Client: The target is prefoldin subunit beta from Methanobrevibacter smithii.

Target sequence: MEIPENIQHQLNQFQQLQQQAQAVTMQIQNVEVQIQESETALEELNKTDENAEVFKQAGNLLIKVDYAQAVEDMNEKLETLKLRKQTMARQEERVMKKLEEMQTNIQAAMQGLQGE

Starting minibinder sequence: SPRAEHARAMAELRRQTASLAPAQRRAVLRVGDLVFRQLQAAGVALRDVTLDVDPERATIIVRLRDGKKVVASVLFIDGSDEFWVIVNVEPDD

A model of the two together, with the target as the first chain:
């Protein structure tokens, strides 16, 4: 039984798409960690009264920042991260659907070869 | 001496943070260094304080003799080497 060149090409494409799916899944996990860290930070900021000192690391320095500005910046970061996660989740769904379709097509093509 | 007390405080901070991921531990150690130096500059003897680290929150608690505590919470910004620190002085309940 010979594997036609077009089927071998599809197998190569399937493998490349699997790598893409894995990369998107990892990116979603990374964004989720950032969301969780930002939510924890905002929770800690909200527990602390406005007289607390907030510092941001800049290289080897800790630089004091305004409390209200820190809360605003964290809220904006959190909203951006949530939107990014939503976009990545749609991309993941599309890639997973394509993988399923390609697997079905390849399996059908391979079964057709065996039936001969 | 103040230098020896600082070194001892940093050693204790290293001991209590051994379970943290390397990046978190480096950040907490840097924050601890800042807090200890500021306390010494304010005339607090580090041998007189009690150090507690909450590794789940990346929070340094320094309990003072006068019934107050310094709470320094390290807040990470993922995807960078940046972190934020909240330093508050609270009553020690």
């Amino acid at each position: 039984m010979e594997i036609p060149e077009n089927i071998q090409h599809q197998l190569n494409q399937f493998q490349q798409l699997q790598q893409q799916a894995q990369a998107v899944t990892m990116q979603i996990q990374n964004v989720e960690v950032q969301i969780q860290e930002s939510e924890t930070a905002l929770e800690e900021l909200n527990k602390t009264d406005e007289n607390a000192e907030v510092f941001k690391q800049a290289g080897n320095l800790l630089i004091k920042v305004d409390y209200a500005q820190a809360v605003e910046d964290m809220n904006e970061k959190l909203e951006t991260l949530k939107l990014r996660k939503q976009t990545m989740a749609r991309q993941e769904e599309r890639v997973m659907k394509k993988l399923e379709e390609m697997q079905t097509n390849i399996q059908a093509a391979m079964q057709g070869l065996q039936g001969e | 001496s103040p230098r020896a007390e600082h070194a001892r405080a940093m050693a204790e901070l290293r001991r209590q943070t051994a379970s943290l991921a390397p990046a978190q531990r480096r950040a907490v150690l840097r924050v601890g260094d800042l807090v200890f130096r500021q306390l010494q500059a304010a005339g607090v003897a580090l041998r007189d304080v009690t150090l507690d680290v909450d590794p789940e929150r990346a929070t340094i608690i320094v309990r003072l003799r006068d019934g107050k505590k310094v709470v320094a919470s390290v807040l990470f910004i993922d995807g960078s080497d940046e972190f934020w620190v909240i330093v508050n002085v609270e009553p020690d309940d």

Consultant: All the structures and binding outcomes discussed here are computed predictions, not measurements.

Client: Does L34F/F83L/I86H strengthen the starting binder's hold on the target?

Consultant: No, predicted binding gets weaker. In the starting binder, L34 on helix 2 and F83 on strand 4 both rest against target L62, and F83 also meets target Q57. Further along strand 4, I86 lies against target E44, L45 and T48. The new design has no reliable modelled pose, so its contacts are unknown. A polar histidine may suit the surface around target L45 poorly, but any of the three swaps could be responsible. The starting sequence remains the template, meaning the best design so far, on which the next is built.

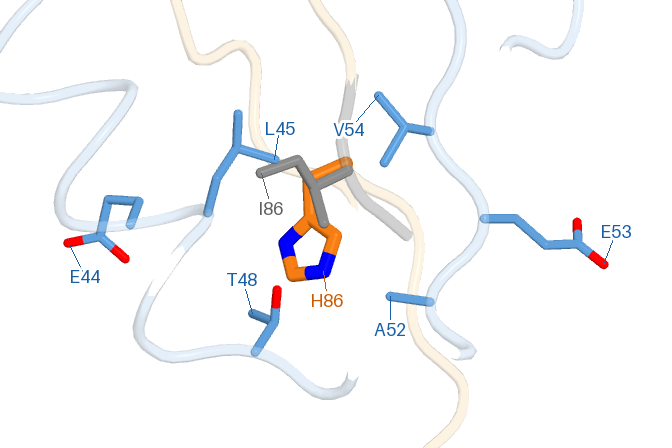
The binder's I86H swap is shown with the old side chain in gray, the new one in orange, and target residues including E44, L45 and T48 in blue. Here and below, any dashes link polar atoms that lie close in one sampled model; the discussion ignores those that don't recur across predictions.

Client: Does L75R/F76H/V85L make the association less stable?

Consultant: Yes, it is predicted to become less stable. On the template's strand 3, L75 sits against A41 and E44 of a target helix, while F76 only grazes target E37. On strand 4, V85 forms a backbone hydrogen bond with target F55. Again, no dependable pose shows what replaces these contacts. Arginine brings a charge to a packing site, and leucine generally favors a strand less than valine does, so either might contribute. The template is unchanged.

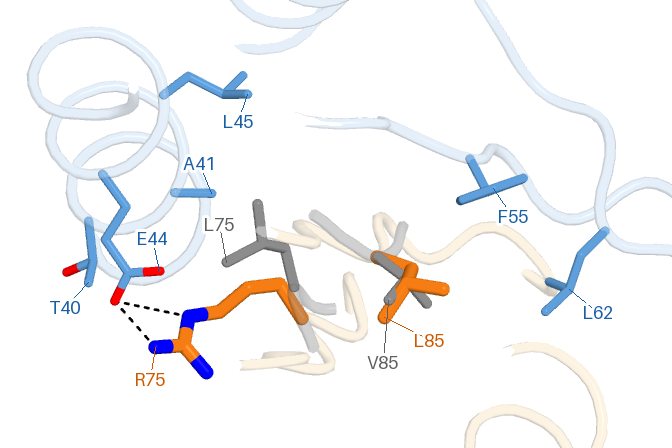
Binder swaps V85L and L75R are shown with target A41, E44, F55 and L62.

Client: Could you check whether R30L/W84L gives the target a stronger partner than the template?

Consultant: Yes, a far stronger one is predicted. On binder helix 2, R30 donates a hydrogen bond to the backbone of target G59, whereas L30 nestles against target N60 and L62. On strand 4, the bulky W84 touches target V54, K56, A70 and M74, and the smaller L84 keeps K56 and M74. Binder V85 also gains contact with target L62. Nonpolar packing may suit position 30, and leucine may fit more easily at 84, though the two effects cannot be separated. Both swaps enter the template.

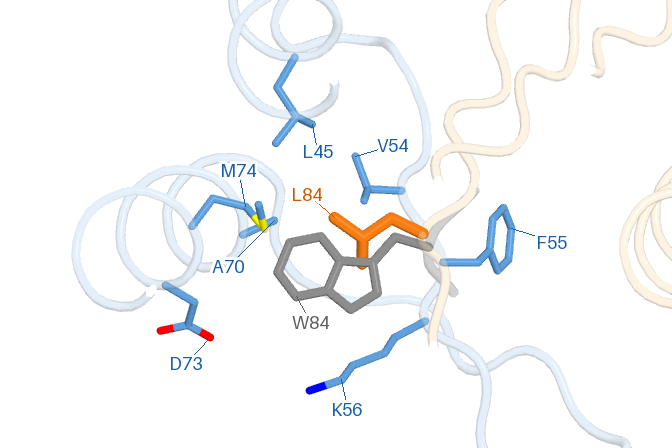
Binder swap W84L is shown among target V54, K56, A70 and M74.

Client: Is the binder worse after L75K/F76N?

Consultant: Yes, it is expected to bind worse. Binder K75 still lies against target A41 and E44, and N76 sits more closely against target E37 than the phenylalanine does. Elsewhere, new hydrogen bonds appear, but binder E82 loses its salt bridge to target K77, and binder F83 and L84 lose some packing. Both designs with a positive charge at 75 fare worse, which suggests that leucine suits this spot despite the nearby acidic target E44. Neither tests that swap alone. The template stays.

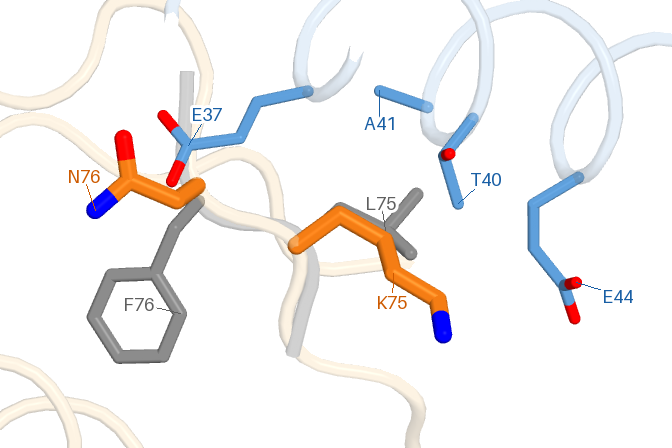
Binder swaps L75K/F76N are shown beside target E37, T40, A41 and E44.

Client: Is binding impaired by I86L?

Consultant: No, predicted binding is preserved. Either side chain on strand 4 covers target E44 and L45, and leucine trades target T48 for V54. Binder Q38 gains a hydrogen bond to target E53, while binder E82 loses its salt bridge. The site seems to accept either of these equally sized nonpolar shapes. The template keeps I86.

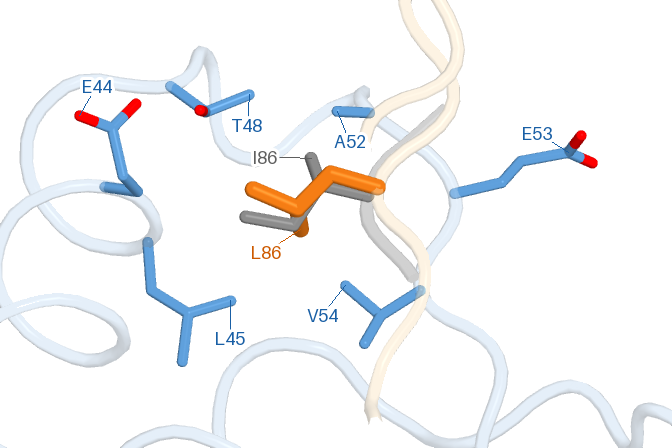
Binder swap I86L is shown with target E44, L45, T48 and V54.

Client: What does L30I do to binding?

Consultant: Nothing notable; modelled binding holds steady. Isoleucine on helix 2 keeps the contact with target L62 and gives up the one with N60, which forms a hydrogen bond with binder R26 instead. That fits a position where aliphatic character matters more than exact branching. L30 stays in the template.

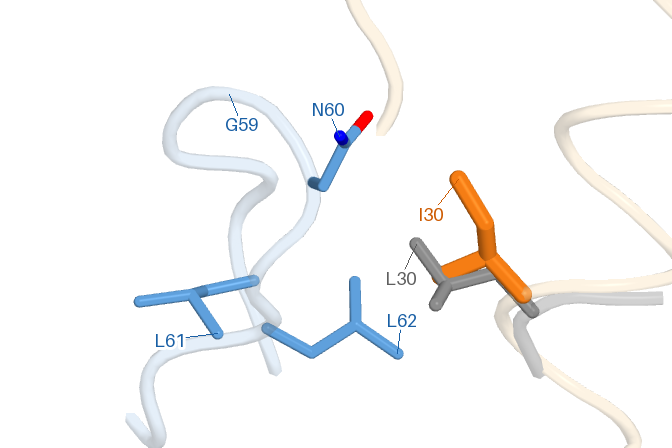
Binder swap L30I is shown near target G59, N60, L61 and L62.

Client: Does F76Y/F83L/V87K strengthen binding?

Consultant: No, computed binding gets weaker. Binder Y76 still only brushes target E37. On strand 4, L83 keeps its backbone pairing with target Q57 but no longer reaches L62. Binder K87 retains the valine's contacts with target E53 and F55 and adds a salt bridge to E53. Meanwhile, binder L84 loses target M74, and binder V85 loses target L62. A salt bridge competes with water, so it may not repay the looser packing along the strand. None of these swaps is kept.

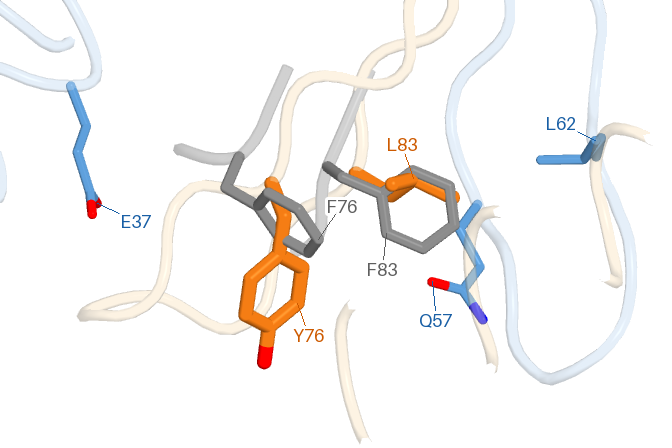
Binder swaps F83L and F76Y are shown with target E37, Q57 and L62.

Client: Does I77E/D81T/N88W make the complex less stable?

Consultant: Yes, far less stable, according to the prediction. The template's I77, on strand 3, leans on target M74 and hydrogen bonds through its backbone to target K77. On strand 4, D81 skims target Q57 and N88 rests on target A52. The new design cannot be placed with confidence, so contacts do not settle the cause. A charge beside the greasy target M74 could be costly, as could a large ring at binder position 88. The template is retained.

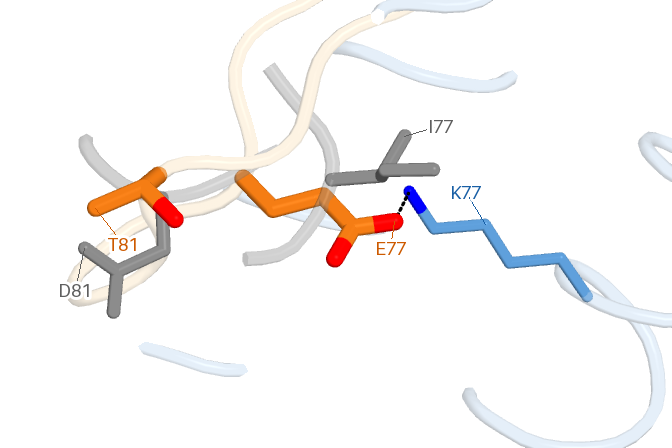
Binder swaps I77E and D81T are shown with target K77, with the old binder laid onto the new pose.

Client: Does I77A/L84W give the target a stronger partner?

Consultant: No, the prediction is a weaker one. Binder A77 loses the isoleucine's contact with target M74, and its backbone bonds to target S38 instead of K77. The restored W84 spreads across target V54, K56, V65, A70, D73 and M74, yet binder L30 comes away from target N60 and L62, and binder L75 from target E44. The ring may gain local contact at the expense of the overall fit, although shortening residue 77 could also explain the loss. The template keeps I77 and L84.

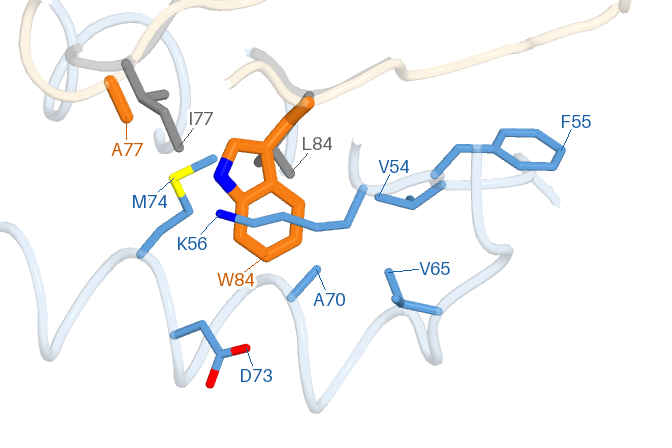
Binder swaps L84W and I77A are shown with target V54, K56, A70, D73 and M74.

Client: Is this a worse binder after E56N?

Consultant: No, it is predicted to bind about the same. Binder position 56 lies in a loop, and neither side chain makes lasting contact with the target. Hydrogen bonds appear elsewhere, including one from binder N88 to target D49, and binder I86 loses target T48, with no clear net effect. The swap is not carried forward.

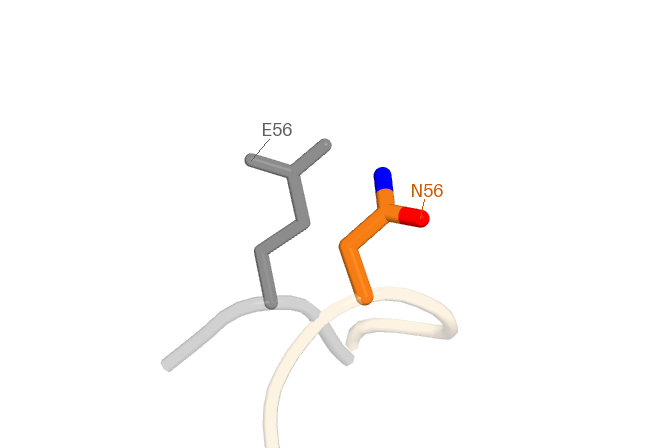
Binder swap E56N is shown, with no target residue close enough to draw.

Client: Is binding impaired by V44N/I77P?

Consultant: Yes, it is impaired in the model. Binder loop position 44 has no stable target contact before or after. Binder P77 still touches target M74 and adds packing and backbone hydrogen bonding with target S38, but the backbone bond to target K77 is gone. Binder L30 also loses target N60 and L62. Proline restricts the backbone and lacks an amide hydrogen, so it may reshape strand 3 and shift how the binder sits. The template stands.

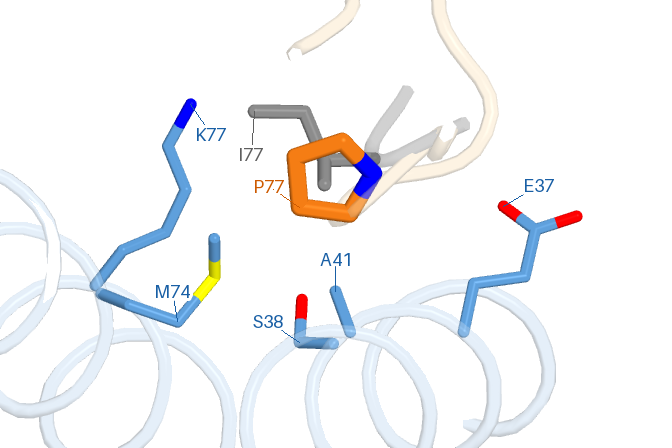
Binder swap I77P is shown with target E37, S38, M74 and K77.

Client: What does R26K/F76P/F83H do to binding?

Consultant: It strengthens predicted binding. On helix 2, the template's R26 has no consistent partner, whereas K26 lies against target N60 and hydrogen bonds to it. Binder P76 settles onto target E37, which F76 hardly reaches. Binder H83 keeps the backbone pairing with target Q57 and exchanges the phenylalanine's packing on Q57 and L62 for a further hydrogen bond to Q57. Binder L84 also moves from target K56 and M74 toward L45. Well-placed polar groups plausibly suit the amide side chains of target N60 and Q57, but no single swap can take the credit. All three join the template.

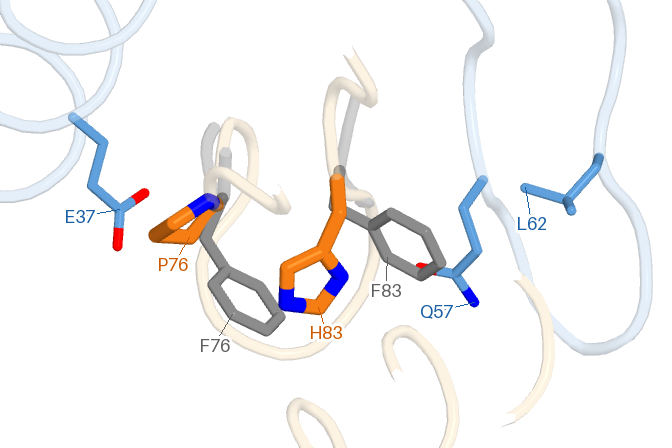
Binder swaps F83H and F76P are shown with target E37, Q57 and L62.

Client: Does E82W strengthen binding?

Consultant: Yes, predicted binding strengthens slightly. On strand 4, E82 makes only glancing contact with target K56, Q57 and A58, while W82 lies against K56 and A58. The broad ring probably covers the lysine's hydrocarbon stem and the alanine's methyl group. Nearby, binder D78 gains a backbone hydrogen bond to target E37, and binder I77 switches from hydrogen bonding with target K77 to packing against it. W82 goes into the template.

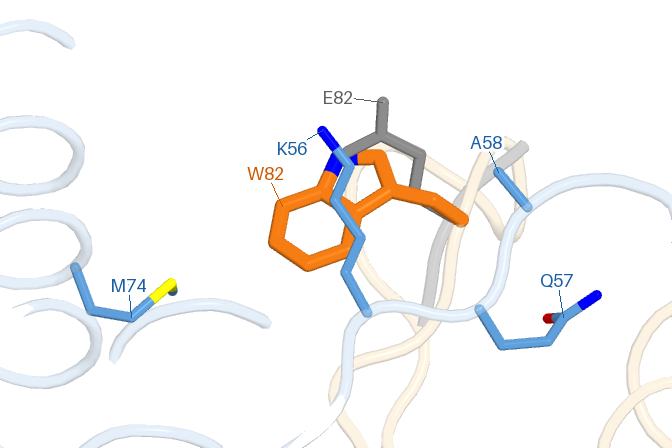
Binder swap E82W is shown beside target K56, Q57, A58 and M74.

Client: Does S80N/W82D make the association less stable?

Consultant: Yes, it is expected to be less stable. The binder's loop residue S80 lightly touches target E37, while N80 finds no lasting contact. Binder D82 still meets target K56 and A58, but forms no salt bridge with the lysine, and binder I77 loses its packing against target K77. Aspartate probably covers this patch less well than tryptophan, in line with the glutamate comparison, though S80N may share the blame. Neither swap is kept.

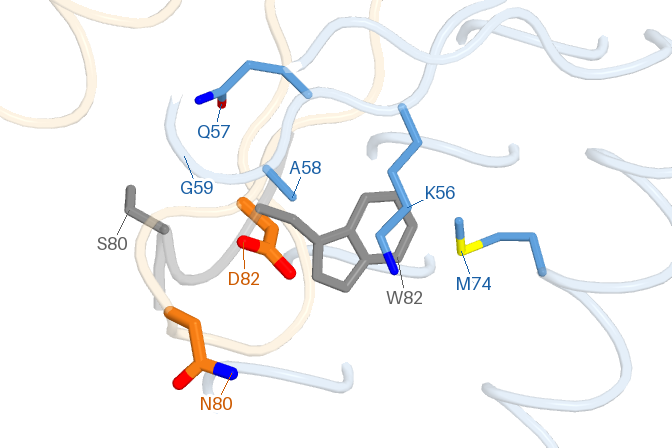
Binder swaps W82D and S80N are shown with target K56, Q57, A58 and G59.

Client: Which design ranks best overall?

Consultant: The one carrying R26K/R30L/F76P/E82W/F83H/W84L. It is predicted to bind far better than the start, and its interface is modelled with confidence.

Final sequence: SPRAEHARAMAELRRQTASLAPAQRKAVLLVGDLVFRQLQAAGVALRDVTLDVDPERATIIVRLRDGKKVVASVLPIDGSDWHLVIVNVEPDD

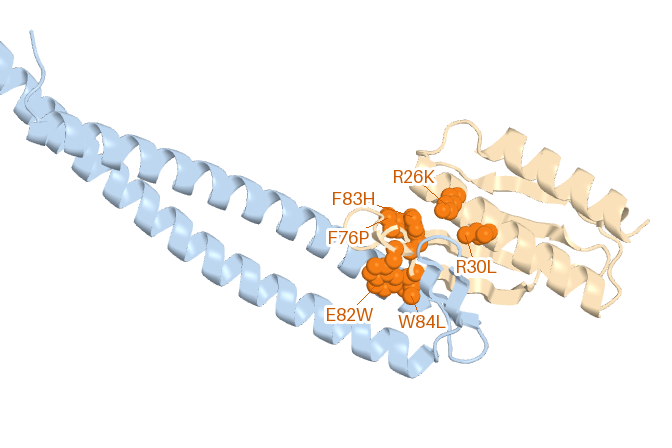
The whole final complex is shown with the target in pale blue, the binder in pale orange, and side chains that differ from the start as orange spheres.

Client: What does this target want from a binder?

Consultant: The predictions favor a binder strand paired with the target's own, with binder H83, V85 and V87 bonding backbone to backbone with target Q57, F55 and E53. Mostly nonpolar side chains surround that pairing. Binder V85 and V87 cover target F55, leucine at 84 meets target L45 and V54, and either isoleucine or leucine at 86 meets target E44 and L45. Tryptophan at 82 adds a little over target K56 and A58.

On binder helix 2, they favor an aliphatic residue at 30, with V31 and L34 against target L62. On strand 3, they favor nonpolar L75 and I77 against the target helices. The best design also has hydrogen bonding side chains at 26 and 83, facing target N60 and Q57, and proline at 76, though these are supported only as a group.

The predictions lean against a positive charge at binder position 75, glutamate, alanine or proline at 77, aspartate at 82, tryptophan at 84 and histidine at 86, with the caution that each comes from a design with several swaps. An added salt bridge or a larger side chain is no sure gain in predicted binding when packing elsewhere loosens.